Design review of a minibinder against a thermonuclease family protein

The binder covered a patch of beta strands and neighbouring loops on a thermonuclease family protein from Pseudomonadota. The surface there combined nonpolar side chains with a threonine and several lysines. Every structure and binding effect described here was computed, and none was measured.

Target sequence: MVCASPLAFADFSGKVIGITDGDTITVLREKTPVKIRLADIDAPESAQPFGNRAKQTLSDLAFGKVVRVDARGKDKYRRTLATIYIDDKNVNAEMVRLGMAWVYRKHAPKKPGLYRIESEAKLARRGLWADSKPVPP

Starting binder, 77 residues: MAEELIDRFLRAMRENKSPLSERYRTALENYSGNKKELEDFVIIAFFKFFKETQGDDGVTEEEIVRAAYELVDRLQQ

The predicted pose of the binder on its target:
């Protein structure tokens, strides 16, 4: 039996075995690595300023833990676009709350809760917003 | 392909004095016989080695995980 099932769009759980940067991880679905792009948010890439902090924060939240992956599609390089949860906690939103990611405005659906969380992080000067020159959206 | 990746990993674990190699040797010495526990540890250590210490060498994540499971099978004989 060849298990070439359609993995996109399926809700699944798996262990986080790798963190690429603050919005990209690898989850092990059964014995298959699935690269996850965290939907609705954008984080600095590892080579950018603050990128290592965002990556480390996501690692602290999720590495080695079992997550539930709420997938909604794939991007152009076969990364699964998803919201991930640990014990019902939305990890994508937590990255925004901690000031380690922005809401991804270009492709983000209407998510007033995420924008409110981002505003709170800016006002509290968390993470990315800790700079002495805050710039409102 | 799997064999080459396994050889690179095992050589590094034997020869390097990194935090990863120390954790690997310690885990094997203290292995409780819980097959799932060893499997999870080896998969994570193997993946971490190739993604974090080997740079972009053209090896895919699927190749890494496949080789890691082959190593797990060898260790559990």
């Amino acid at each position: 039996m060849v298990c070439a099932s359609p993995l996109a769009f399926a809700d699944f759980s798996g262990k986080v075995i790798g963190i690429t940067d603050g919005d990209t991880i690898t989850v092990l679905r059964e014995k298959t690595p699935v690269k996850i792009r965290l939907a609705d948010i954008d984080a600095p890439e590892s080579a950018q300023p603050f990128g290592n902090r965002a990556k480390q924060t996501l690692s602290d939240l999720a590495f080695g833990k079992v997550v539930r992956v709420d997938a909604r599609g794939k991007d152009k390089y076969r990364r699964t676009l998803a919201t991930i949860y640990i014990d019902d906690k939305n990890v994508n939103a937590e990255m925004v709350r901690l000031g380690m990611a922005w809401v991804y405005r270009k492709h983000a659906p209407k998510k007033p809760g995420l924008y409110r969380i981002e505003s709170e992080a800016k006002l509290a000067r968390r993470g990315l917003w800790a700079d002495s020159k805050p710039v409102p959206p | 392909m799997a064999e080459e990746l396994i050889d690179r990993f095992l050589r590094a674990m034997r020869e390097n004095k990194s935090p990863l190699s120390e954790r690997y040797r310690t885990a094997l010495e203290n292995y409780s016989g819980n097959k799932k526990e060893l499997e999870d540890f080896v998969i994570i250590a193997f993946f971490k080695f190739f993604k974090e210490t080997q740079g972009d060498d053209g090896v895919t994540e699927e190749e890494i995980v496949r080789a890691a499971y082959e190593l797990v099978d060898r260790l559990q004989q």

The binder presented its third and fourth helices to this patch. From helix 3, Asp40 lay against target Lys15, Ile44 against Ile17 and Phe63, and Phe47 across Ile17, Gly18 and Thr26, while Lys51 sat near the like charge of target Lys35. From helix 4, Glu61 made a hydrogen bond to target Thr26 and a salt bridge with Lys35. Binder Glu61, Glu62 and Val65 gathered around target Pro33, with Val65 also reaching Leu28, and binder Tyr69 rested on target Lys31. Each round mutated the best design so far, called the parent sequence.

In round 1, the binder was given D40Y+E61W and was predicted to bind far worse. No reliable bound arrangement emerged. Both mutations replaced an acid near a target lysine, Lys15 or Lys35, with a bulky aromatic ring, so lost charge pairing and crowding were both plausible causes. The starting design remained the parent.

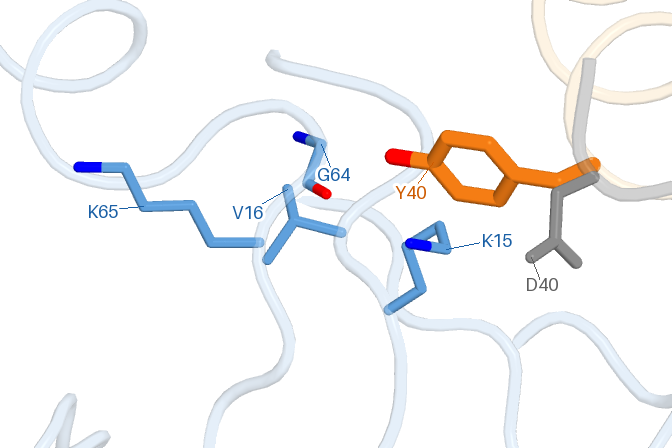
D40Y laid onto the parent's pose near target Lys15, Val16, Gly64 and Lys65, with the old side chain gray, the new one orange and target residues blue. Here and below, any dashes link polar atoms that lie close in one sampled model; only those that persist from model to model count as bonds in the text.

Round 2 concerned K51H+V65I, and predicted binding worsened. His51 removed the like-charge pairing with target Lys35 but only grazed that residue and Thr20. Ile65 met target Leu28 and Pro33, just as valine had. These contacts did not explain the decline, and the pair was dropped.

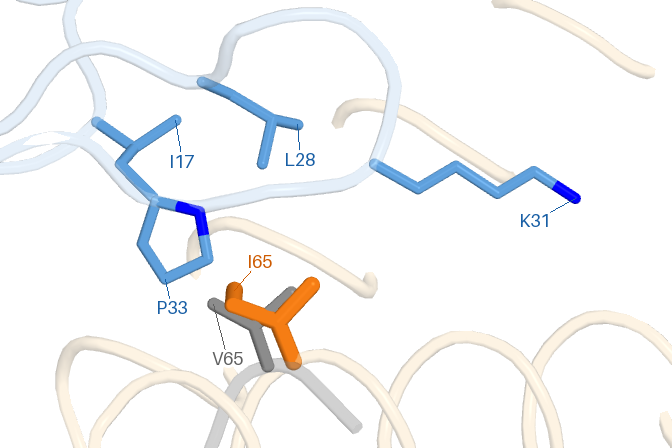
V65I beside target Ile17, Leu28, Lys31 and Pro33.

Introducing K48N+E61D in round 3 gave tighter predicted binding. Lys48, on helix 3, had made no lasting contact, whereas Asn48 formed a hydrogen bond to the backbone of target Ile17. A short amide suits an exposed strand backbone, which may have accounted for the gain, although neither mutation was tried alone. Asp61 stayed against target Pro33 but gave up the longer glutamate's bonds to Thr26 and Lys35.

This variant became the parent sequence. In its model, binder Asp40 also formed a salt bridge with target Lys15, and target Leu28 was covered by binder Tyr69 rather than Val65.

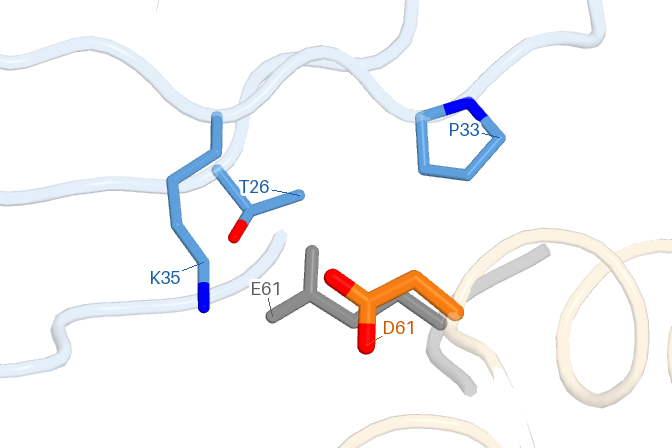
E61D beside target Thr26, Pro33 and Lys35.

Relative to that parent, D40Q+I44S in round 4 was computed to bind worse. Gln40 still lay along target Lys15 but could not form the salt bridge, and Ser44 kept target Phe63 while losing Ile17. Helix 3 thus gave up both a charge pair and some nonpolar cover, either of which could have mattered.

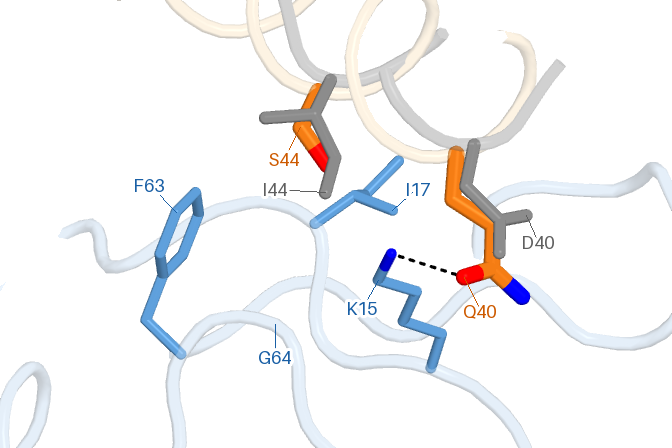
I44S and D40Q with target Lys15, Ile17, Phe63 and Gly64.

Once I43V+F47L was made in round 5, the modelled grip was far looser than the parent's. On helix 3, Ile43 had brushed target Ile17 and Leu28, and valine brushed only Ile17. Leu47 held target Ile17 but no longer reached Thr26. Binder Asn48 also lost its backbone hydrogen bond, and Lys51 was no longer close to target Lys35. The smaller side chains may have changed how the helix sat on the strands.

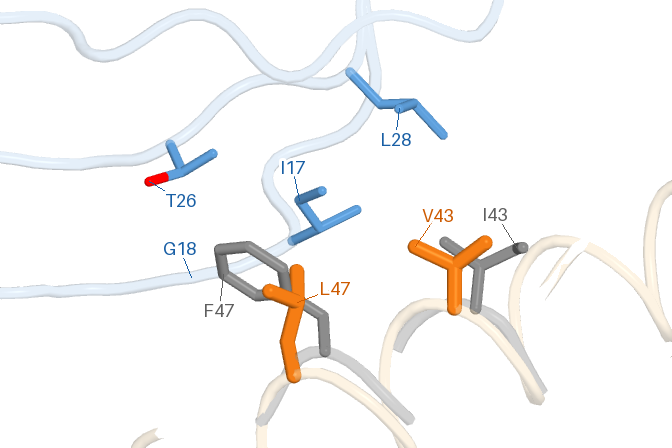
F47L and I43V with target Ile17, Gly18, Thr26 and Leu28.

In round 6, A2D+S21A seemed to leave predicted affinity intact. These positions, on helices 1 and 2, had no persistent contact with the target before or after, which fitted the neutral result. Neither mutation was kept.

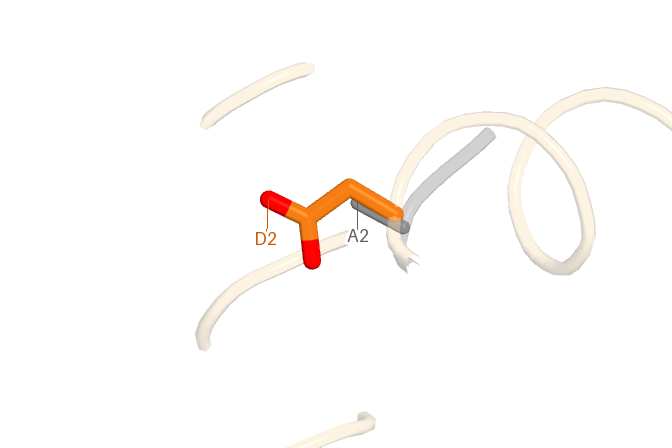
A2D, with no target residue near enough to be drawn.

Given I43K+F47Y in round 7, the binder was expected to bind far worse. It could not be placed on the target with confidence. Lysine brought a charge to a position that had lightly touched the nonpolar target residues Ile17 and Leu28, while tyrosine added a hydroxyl to the ring over Ile17 and Thr26. This round alone could not separate the two effects.

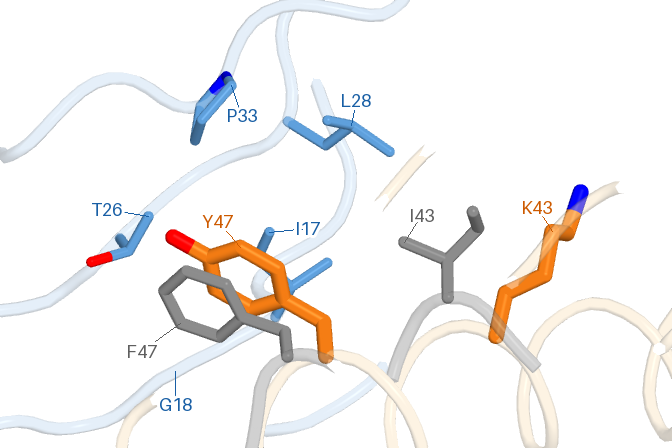
F47Y and I43K with target Ile17, Gly18, Thr26, Leu28 and Pro33.

The mutations in round 8 were D61L+V65Y, and computed binding worsened greatly. Asp61 and Val65 had both rested on target Pro33, and the variant had no dependable pose. A tyrosine may have been too large for the space that valine filled, although the loss of the acid at binder position 61 could also have contributed.

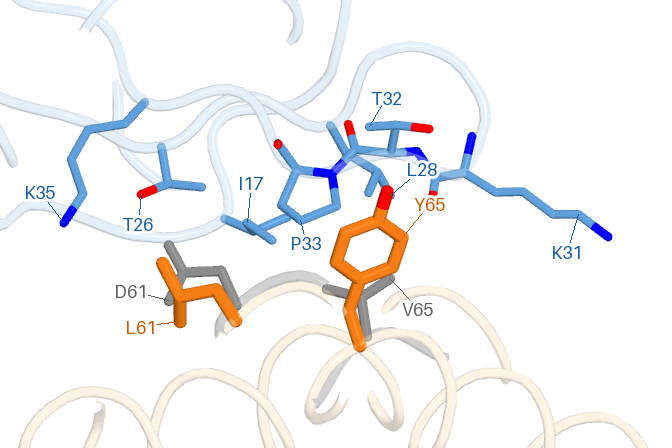
V65Y and D61L laid onto the parent's pose, near target Thr26, Leu28, Pro33 and Lys35.

With D40Y+N48I introduced in round 9, the prediction was much looser binding. Tyr40 lay against target Lys15 and Leu28 without the salt bridge, and Ile48 touched target Phe63 in place of the hydrogen bond to Ile17. Elsewhere, binder Ile43 settled onto target Ile17 and binder Val65 onto Leu28. The added nonpolar contact apparently did not make up for the polar interactions, which may have helped to position helix 3.

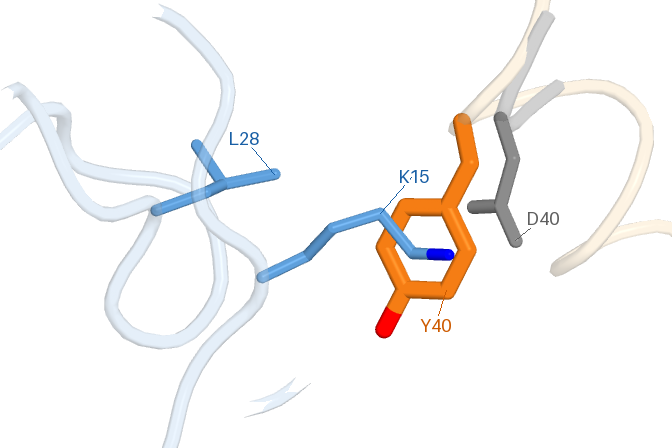
D40Y beside target Lys15 and Leu28.

Compared with the parent sequence, I44N+F47H in round 10 was predicted to bind far worse. No convincing complex was obtained. Ile44 and Phe47 had shared target Ile17 and extended to Phe63 and Thr26, respectively. Polar side chains pay a price for leaving water, and this largely nonpolar spot probably offered them little in return.

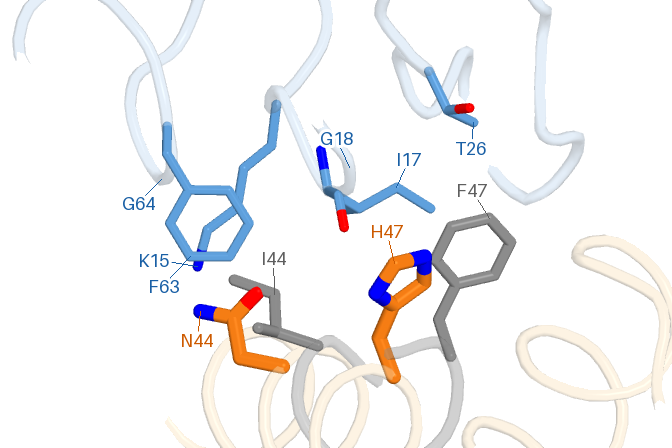
F47H and I44N with target Ile17, Gly18, Thr26 and Phe63.

After D61G+E62S was made in round 11, the binder was modelled as holding the target far more loosely. Both acids had pressed against target Pro33, and their small replacements only skimmed it, though binder Val65 gained contact with target Leu28. Thinner packing around the proline was one likely cause. Glycine also tends to destabilize a helix, and the pair removed negative charge facing a lysine-rich surface.

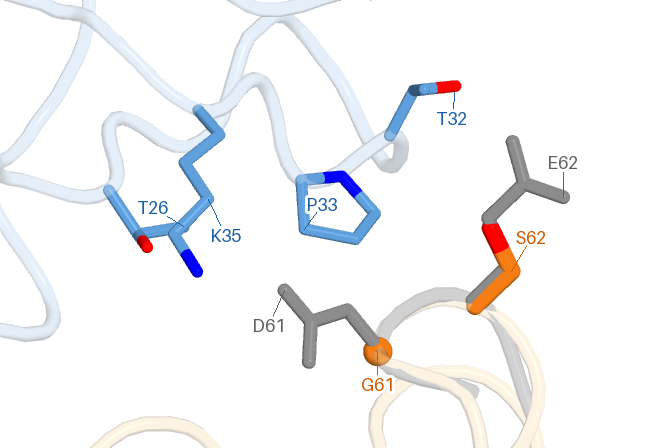
D61G and E62S with target Thr26, Thr32, Pro33 and Lys35.

M1S+D7E, in round 12, appeared to make little difference to computed affinity. The binder's first residue and position 7 on helix 1 stayed out of the interface in both forms. The parent sequence was retained.

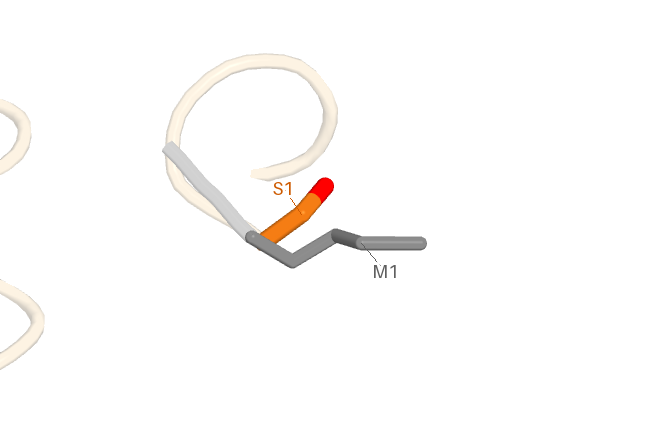
M1S, with no target residue close enough to appear.

When the binder received F47Y+R66S in round 13, it was predicted to bind about as well as before. Tyr47 preserved the ring's contacts with target Ile17 and Thr26 and added a hydrogen bond to Thr26, with no evident net benefit. Position 66, on helix 4, did not engage the target as either residue. Because tyrosine was tolerated here, I43K became the likelier cause of the loss in round 7. The parent kept Phe47 and Arg66.

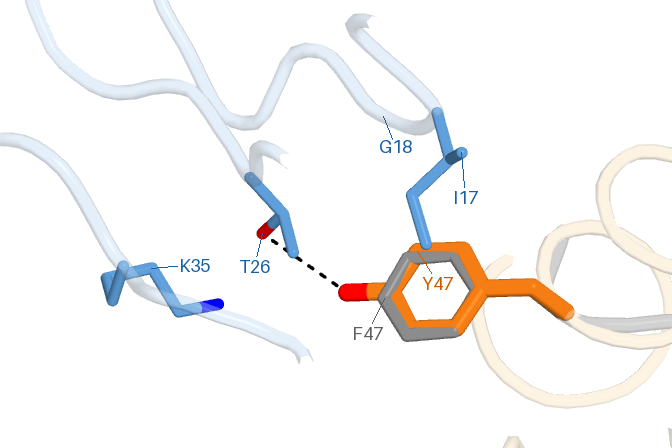
F47Y beside target Ile17, Gly18, Thr26 and Lys35.

Round 14 brought I44E+D61N, and modelled binding worsened sharply. The variant's position on the target was uncertain. Glutamate put a charge where Ile44 had covered target Ile17 and Phe63, which seemed a harsher change than turning the acid beside target Pro33 into an amide. Every polar replacement of Ile44 had accompanied a loss, though always alongside another mutation.

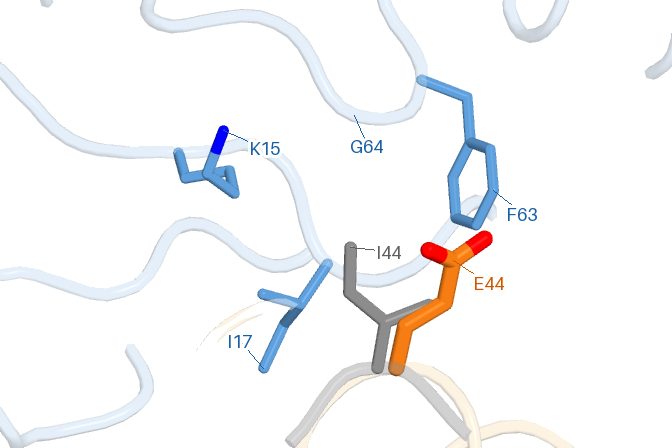
I44E laid onto the parent's pose, near target Lys15, Ile17, Phe63 and Gly64.

Introducing N48Q+V65Q in round 15 led to far looser predicted binding. Again there was no trustworthy pose to inspect. Glutamine kept the amide of Asn48, but its extra carbon may have spoiled the fit to the backbone of target Ile17. At binder position 65, it put a longer, polar side chain where valine had met target Pro33.

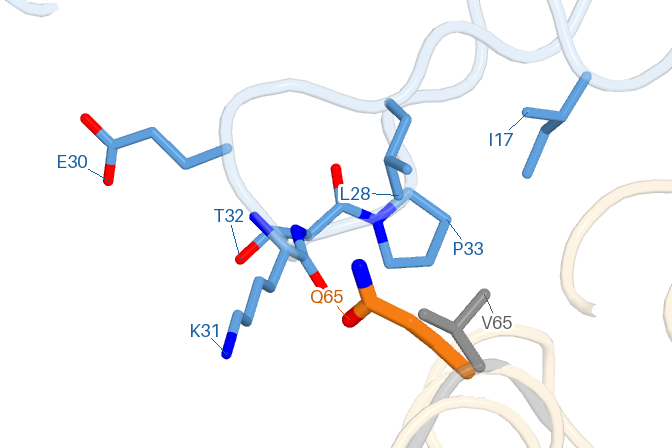
V65Q laid onto the parent's pose, near target Ile17, Leu28, Lys31 and Pro33.

Against the parent sequence, I43V+Y69E in round 16 was computed to bind much worse. Glu69 stayed on target Lys31, without forming a salt bridge, and lost the tyrosine's contact with Leu28. Val43 sat more firmly on target Ile17, and binder Val65 picked up Leu28. Loss of the aromatic ring was a reasonable explanation, but I43V had also been part of the large decline in round 5 and could not be cleared.

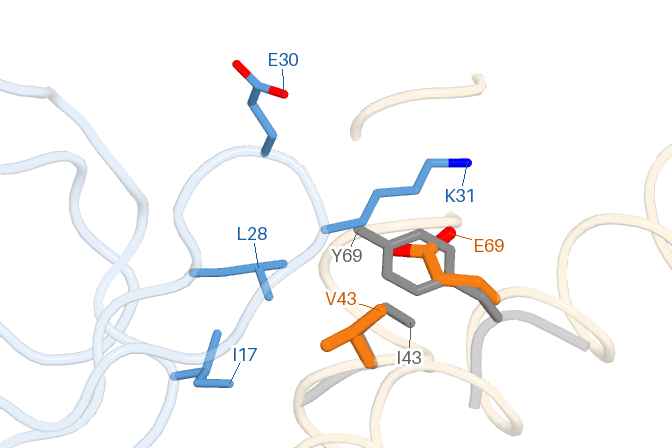
Y69E and I43V with target Ile17, Leu28, Glu30 and Lys31.

In round 17, F41L+V59Y seemed to enhance predicted affinity. Neither position 41, on helix 3, nor position 59, in the loop before helix 4, made sustained contact with the target before or after. The contacts therefore did not explain the gain, and an effect on the binder's own packing was only a possibility. Both mutations were carried forward.

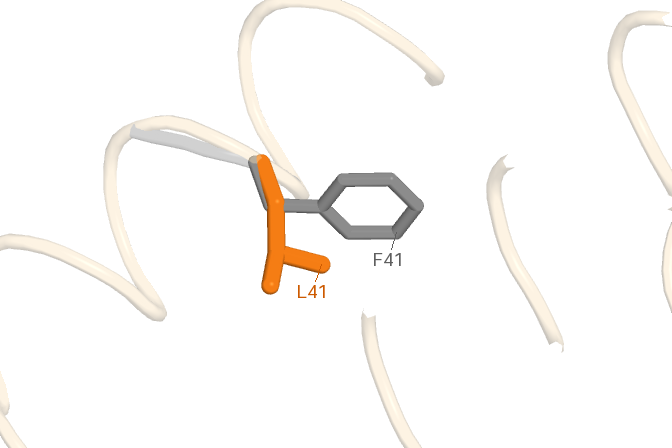
F41L, with no target residue within drawing range.

The best design overall was this variant, which differed from the start by F41L+K48N+V59Y+E61D. It was predicted to bind far better than the starting design, and its interface was modelled with confidence.

Final binder sequence: MAEELIDRFLRAMRENKSPLSERYRTALENYSGNKKELEDLVIIAFFNFFKETQGDDGYTDEEIVRAAYELVDRLQQ

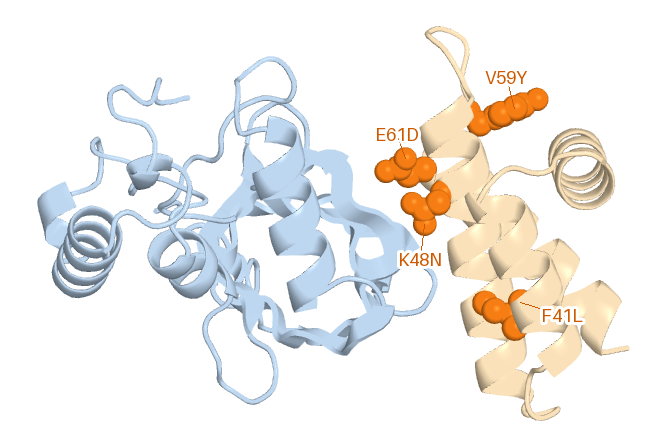
The whole final complex, with the target pale blue, the binder pale orange and the side chains that differ from the start shown as orange spheres.

The predictions favored a nonpolar centre on helix 3, with binder Ile43, Ile44 and Phe47 covering target Ile17 and extending to Phe63, Gly18 and Thr26. Position 47 did best with a six-membered aromatic ring, either phenylalanine or tyrosine. On either side of that centre, they favored an acid at binder position 40 for target Lys15 and an asparagine at position 48 for the backbone of target Ile17. On helix 4, the preferred arrangement placed Asp61, Glu62 and a compact Val65 around target Pro33, with Tyr69 spanning target Leu28 and Lys31. A salt bridge to target Lys35 appeared dispensable, and binder Lys51 was tolerated near it.

The predictions disfavored variants that put polar or charged residues at binder positions 43 and 44, leucine or histidine at 47, larger side chains at 65, or very small ones at 61 and 62. They also disfavored those that gave up Asp40, Asn48 or Tyr69, even when new packing appeared elsewhere. Since all mutations came in pairs, each of these single-position preferences remained an inference.